Side-chain requirements of a minibinder designed against bacterial 3-dehydroquinate dehydratase

Target sequence: MRQSNHEGHLVDWLHEAQAEGAKAVLLNAAAYTHTSVALLDAIKAIRTPVIEVHLSDPTTREPFRHHSYIGLAAAKTVQGMGAQSYLVALEAVTEL

Starting binder sequence: MTEEDRRIIEAFASGFMEIVKKSGGKARPRLIPIVPADESGEDAEFHRRMLQRLAEALEEANQ

Predicted structure:
């Protein structure tokens, strides 16, 4: 389980998750959700399913948050439930 | 941090460890929560507490 504000760390860790045989990745990319083609490309490059997680609902916020690069390739998006979003995302892992 | 958040963190840690146990330790979900270093407030605190609780749960399982 890892946390960083560096985009490159997130990219590397997605590749490491596949190399280590992880069942899934629960990814909260925060602001990078709306800006990062690098994360999108990494998710597309790996076989490990990625579940996108947000505490808030980005579609209720600024217009520039309404689009998710992560959502274009994630197996599932769970958002807008506060902390409960993590429990719902964890349940989705068990259905993979 | 609210009592509801604490309850959710415990439920998450419990569910996470159930997945690990059922797989014999081989199939582990990988959680990558990002919180920018300059972000403050409730979301940063929640993720910090969750990371700490999962680290503790994994360490307990190794004993």
């Amino acid at each position: 389980m890892r946390q960083s504000n560096h985009e490159g760390h997130l990219v590397d860790w997605l590749h490491e998750a596949q190399a280590e045989g992880a069942k899934a990745v629960l990814l909260n990319a925060a602001a990078y959700t709306h800006t990062s083609v690098a994360l999108l490309d990494a998710i597309k490059a790996i076989r490990t399913p990625v579940i996108e997680v947000h505490l808030s609902d980005p579609t209720t916020r600024e217009p520039f948050r309404h689009h998710s690069y992560i959502g274009l390739a994630a197996a599932k998006t769970v958002q807008g439930m506060g902390a409960q979003s993590y429990l719902v995302a964890l349940e989705a892992v068990t259905e993979l | 941090m609210t009592e509801e958040d604490r309850r959710i963190i415990e439920a998450f840690a419990s569910g996470f460890m159930e997945i690990v146990k059922k797989s014999g330790g081989k199939a582990r979900p990988r959680l990558i929560p990002i919180v920018p270093a300059d972000e403050s407030g409730e979301d940063a605190e929640f993720h910090r507490r969750m990371l700490q609780r999962l680290a503790e749960a994994l360490e307990e399982a190794n004993q």

The site on 3-dehydroquinate dehydratase combined a strand available for backbone pairing with a largely hydrophobic helical surface. An extended segment of the 63-residue binder, including Arg30, Ile32 and Ile34, hydrogen-bonded to the target backbone at Ala24, Leu26 and Asn28. The binder's first helix laid Ile8, Ala11, Phe12 and Ile19 along the target helix running from Ala83 to Thr94, while its second helix covered target Met1, Gln3, Leu55 and Tyr86.

All structures and outcomes reported here came from computation, not from experiment. Each mutant was made from the best design so far and compared with it.

1. Met50Leu, in the binder's second helix, lowered predicted affinity and was discarded. Methionine had reached target Met1 and Tyr86, whereas leucine met target Ala83 instead. The binder also shifted, so that its Ile8 and Ala11 lost their hold on the target helix, although new contacts formed elsewhere. A shorter, branched side chain may have been unable to occupy the same space as the flexible methionine.

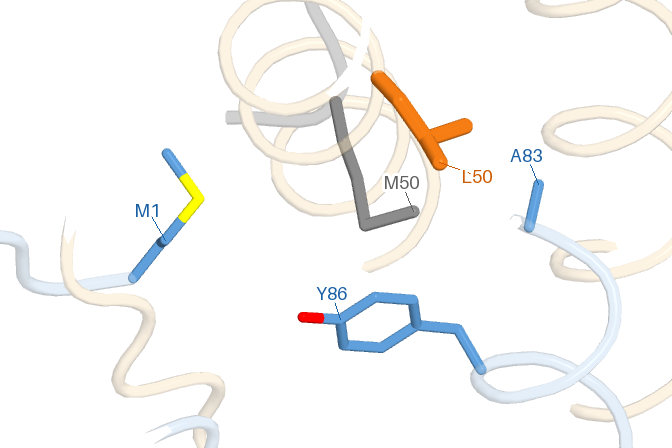
Met50Leu beside target Met1, Ala83 and Tyr86, with the old side chain in gray, the new one in orange and target residues in blue. Here and below, any dashes link polar atoms that lie close in one sampled model; only those that persist from model to model count as bonds in the text.

2. Leu51Met, one residue further along that helix, was predicted to be neutral, and leucine was retained. Both side chains lay against target Met1 and Gln3. This suggested that one nonpolar residue could stand in for another of similar size here.

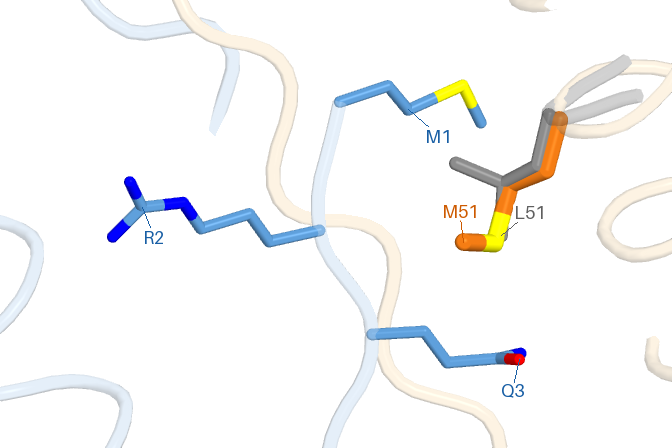
Leu51Met with target Met1, Arg2 and Gln3.

3. Phe12Pro, in the first helix, brought a large predicted loss and was rejected. The aromatic ring had sat among target Leu26, Tyr86, Leu87 and Leu90, but the mutant could not be placed reliably on the target. Proline lacks the amide hydrogen needed for helical hydrogen bonding, so it probably disturbed the helix as well as vacating this hydrophobic patch.

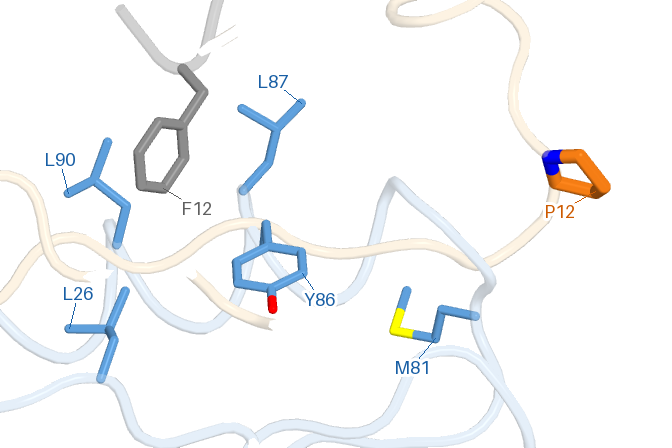
Phe12Pro laid onto the earlier design's pose, with target Leu26, Met81, Tyr86, Leu87 and Leu90.

4. The Phe16Gln mutant, altered one helical turn further on, came out far behind in the prediction and was dropped. Phenylalanine had only grazed target Leu90, yet with glutamine no dependable binding arrangement emerged. So marginal a contact did not explain the loss. The ring may instead have supported the binder's own hydrophobic core, where a polar amide would fit poorly.

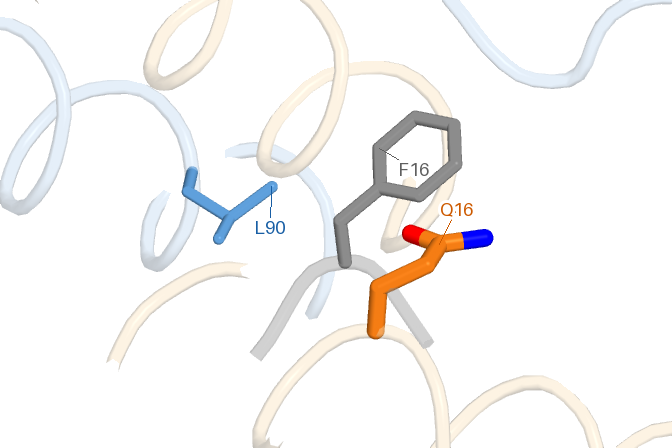
Phe16Gln superimposed on the earlier design's pose, near target Leu90.

5. Gly15Leu, also in the first helix, left predicted affinity essentially unchanged and was not adopted. Glycine had scarcely reached target Leu90, whereas leucine rested on both Leu90 and Glu91. Among other adjustments, binder Ile8 traded target Leu87 for Gln84, and binder Ile19 left target Val93. The added packing may have been offset by these rearrangements.

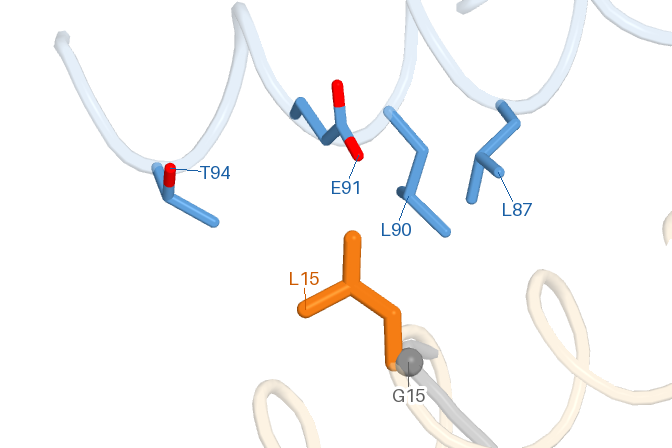
Gly15Leu alongside target Leu87, Leu90, Glu91 and Thr94.

6. Phe46Trp, in the second helix, was predicted to be strongly deleterious, so phenylalanine stayed. Tryptophan touched the same target residues, Leu55, Ala83 and Tyr86, and the contacts therefore offered no explanation. Possibly the larger indole ring fitted the available space less well.

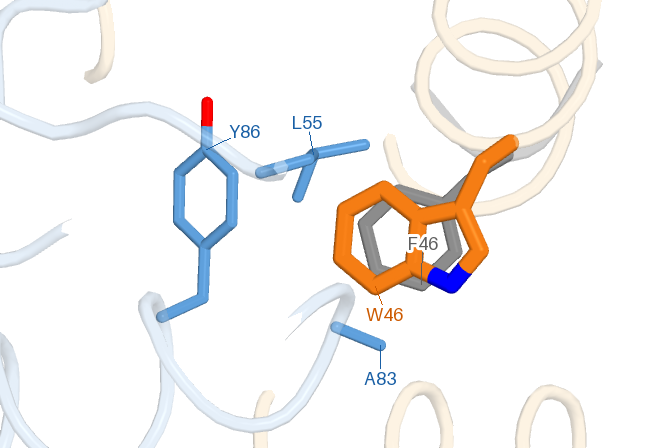
Phe46Trp among target Leu55, Ala83 and Tyr86.

7. Phe46Ile, at the same position, underperformed in silico and was set aside. Isoleucine kept target Leu55 and Ala83 but no longer reached Tyr86. Binder Ile19 also parted from target Val93, and binder Met50 from target Met1. Taken with the tryptophan result, this suggested a preference for an aromatic ring of moderate size beside the target tyrosine.

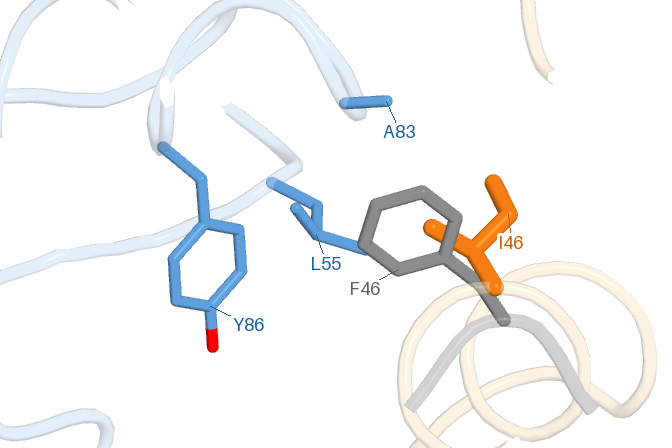
Phe46Ile with target Leu55, Ala83 and Tyr86.

8. With Pro36Gly, in the loop after the binder's strand, predicted affinity rose, and this mutant became the best design so far. Proline had merely brushed target Asn5 and Ala30. The glycine backbone hydrogen-bonded to target Gln3 and to the backbone of target Asn28. Nearby packing changed too, with binder Ile34 replacing Ile32 against target Leu27. Glycine offers an amide hydrogen and a conformational freedom that proline lacks, which plausibly let the backbone pairing extend into the loop.

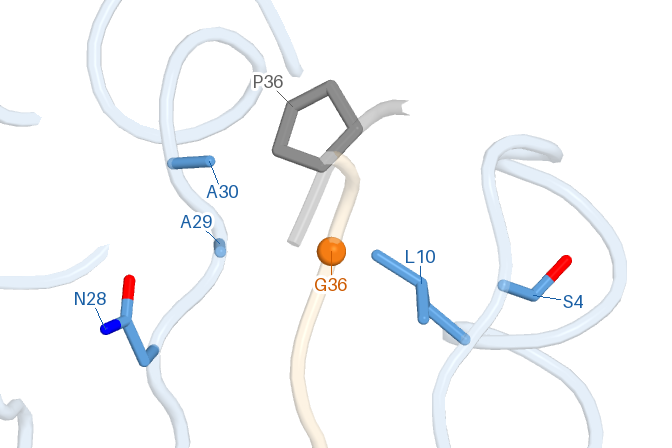
Pro36Gly with target Ser4, Leu10, Asn28, Ala29 and Ala30, the old binder laid onto the new pose.

9. Glu39Gly, made in the same loop of the Gly36 design, neither gained nor lost appreciably in the prediction, and glutamate was kept. It had formed salt bridges with target Arg61 and Arg65, whereas glycine made no persistent contact. Those bridges apparently contributed little overall, perhaps because charged groups give up favorable interactions with water when they pair.

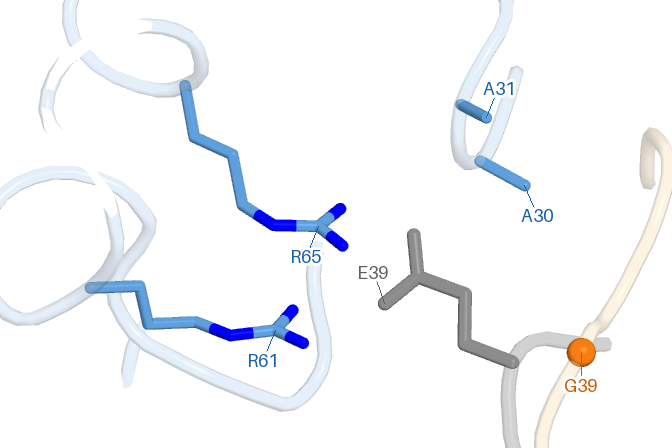
Glu39Gly near target Ala30, Ala31, Arg61 and Arg65.

10. Leu31Pro, just before the binder's strand, gave a predicted gain and was carried forward with Gly36. In the Gly36 design, leucine had contacted target Ala24, Leu26 and Val93; proline settled against target Leu90 and Val93. Binder Ile19 regained target Thr94, although binder Arg30 lost a backbone hydrogen bond to target Ala24 and binder Phe46 left target Leu55. The proline ring may have stiffened the loop in a suitable shape while still presenting a nonpolar surface.

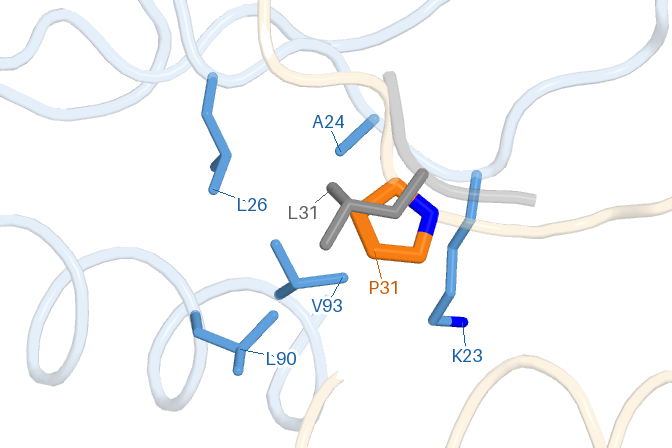
Leu31Pro beside target Lys23, Ala24, Leu26, Leu90 and Val93.

11. Phe12Leu, in the first helix, outperformed the best design so far in silico and was kept alongside Pro31 and Gly36. Leucine preserved the contacts with target Tyr86, Leu87 and Leu90 while giving up Leu26. Binder Ala55 gained target Met1, but some strand and loop contacts disappeared, including a backbone hydrogen bond between binder Pro33 and target Arg2. The contacts alone did not account for the gain; the smaller leucine may have seated the helix more comfortably.

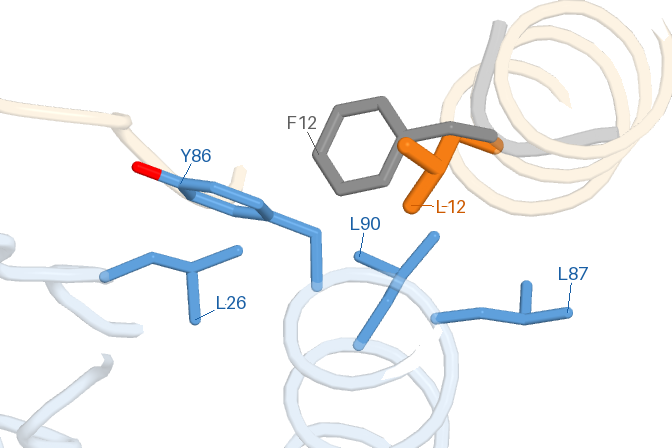
Phe12Leu among target Leu26, Tyr86, Leu87 and Leu90.

12. Asp43Gly, in the second helix, came out behind the Leu12 design in the prediction and was not retained. Aspartate had leaned on target Leu55, which glycine hardly reached. Binder His47 picked up contacts with target Asn28 and Leu55, but binder Gly36 and Asp38 lost their hydrogen bonds to target Gln3. Glycine favors helices poorly and may have loosened both this helix and the preceding loop.

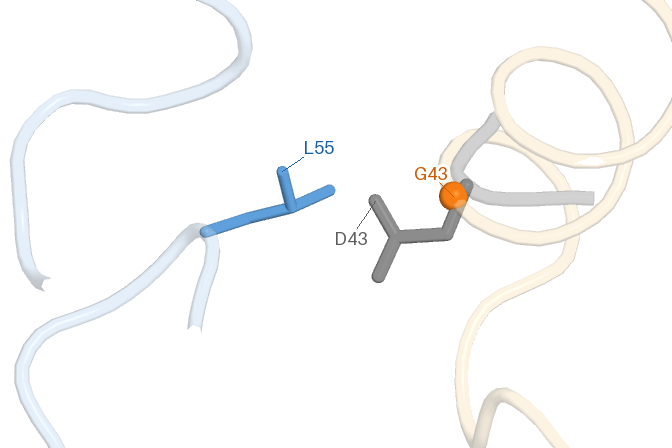
Asp43Gly next to target Leu55.

13. Leu51Thr, in the second helix, made predicted affinity fall sharply and was discarded. Threonine held on to target Met1 but not Gln3, and binder Ala55 also lost target Met1. New contacts from binder Pro33, Val35 and Met50 to the target's first residues evidently did not compensate. Threonine was probably too short and polar to replace leucine, and its β-branching is unfavorable in helices.

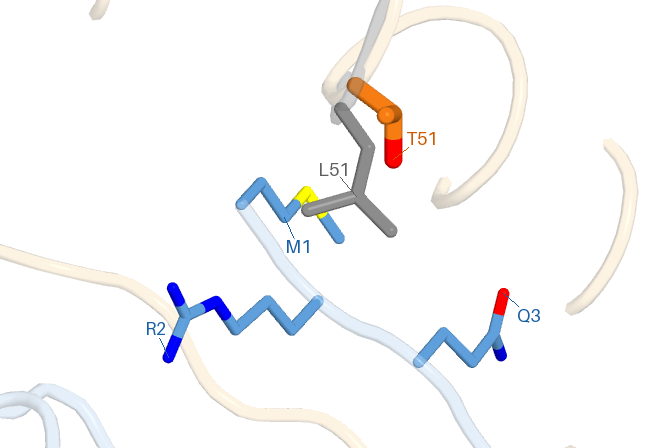
Leu51Thr beside target Met1, Arg2 and Gln3.

14. Leu12Val, in the first helix, underperformed by a wide margin in silico, leaving leucine in place. Valine contacted target Ala83 and Leu87 but missed Tyr86 and Leu90, which both leucine and phenylalanine had reached. Binder Ile8, Ala11 and Ile19 lost contacts as well. The position thus appeared to need a hydrophobic side chain with more reach than valine.

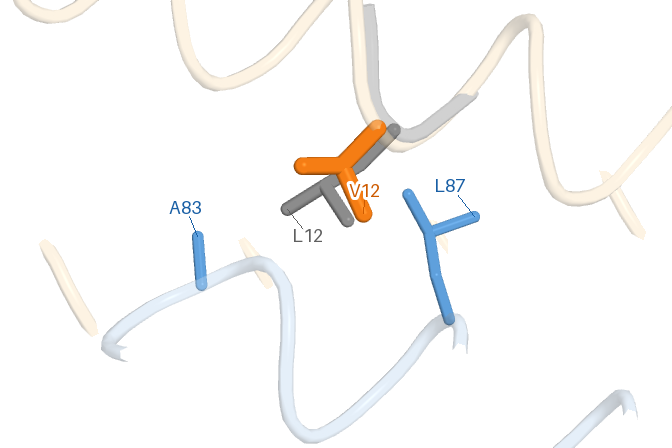
Leu12Val with target Ala83 and Leu87, the old binder superimposed on the new pose.

15. For Leu51Gln, in the second helix, the result was a large predicted loss, and the mutation was rejected. Like threonine, glutamine kept target Met1 and lost Gln3. The hydrogen bond from binder Gly36 to target Gln3 also disappeared, as did the contact between binder Ala55 and target Met1. Because the similarly long methionine had been tolerated, albeit in the starting design, polarity seemed a likelier cause than length.

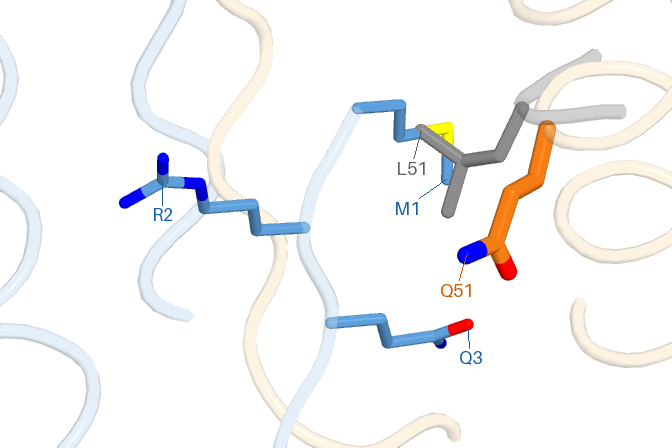
Leu51Gln near target Met1, Arg2 and Gln3.

16. Phe46Leu, in the second helix, was predicted to be highly deleterious and was not adopted. Phenylalanine had rested on target Ala83 and Tyr86, whereas leucine found no lasting partner. The binder moved, bringing its Phe16 onto target Tyr86 and Leu87 while its Ile8 and Ala11 lost their contacts. As with isoleucine, an aliphatic side chain seemed unable to substitute for the flat ring.

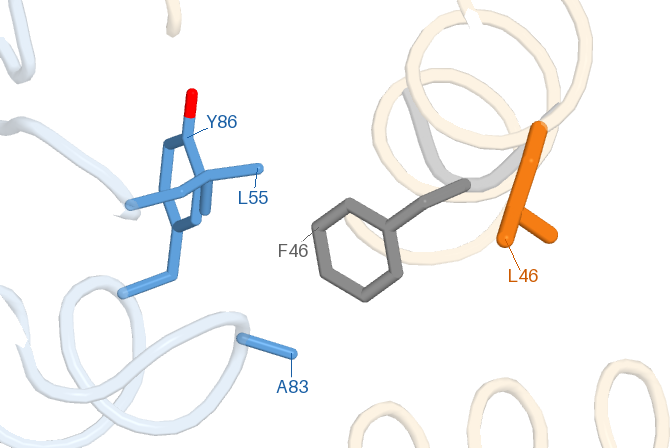
Phe46Leu alongside target Leu55, Ala83 and Tyr86.

The best design overall was mutant 11, which combined Phe12Leu, Leu31Pro and Pro36Gly. It came out far ahead of the starting design in the prediction, and its interface was modelled with confidence. Its strand pairing had slid by two residues, so that binder Ile34 made the backbone hydrogen bonds to target Leu26 and Asn28 originally made by binder Ile32.

Final binder sequence: MTEEDRRIIEALASGFMEIVKKSGGKARPRPIPIVGADESGEDAEFHRRMLQRLAEALEEANQ

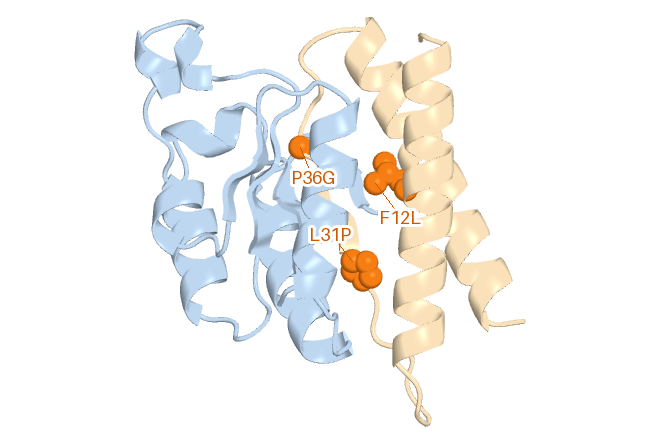
The whole final complex, with the target in pale blue, the binder in pale orange and the mutations Phe12Leu, Leu31Pro and Pro36Gly as orange spheres.

For this target, the predictions favored a binder that combined backbone pairing with closely fitted hydrophobic packing. Binder residues 30 to 37 supplied the pairing, with the target's Lys23 to Asn28 and Arg2 to Ser4 segments, helped by a rigid proline at position 31 and a flexible glycine at 36. Against the target surface around Tyr86, leucine was the best residue tried at binder position 12, phenylalanine at 46 and methionine at 50. Position 51 needed a sizeable nonpolar side chain, leucine or methionine, over target Met1 and Gln3. Binder Phe16 and Asp43 were worth preserving despite their modest contacts, whereas extra bulk at 15 and the salt bridges from 39 made little predicted difference. The predictions disfavored proline or valine at 12, glutamine at 16, glycine at 43, larger or aliphatic replacements at 46, leucine at 50 and polar side chains at 51.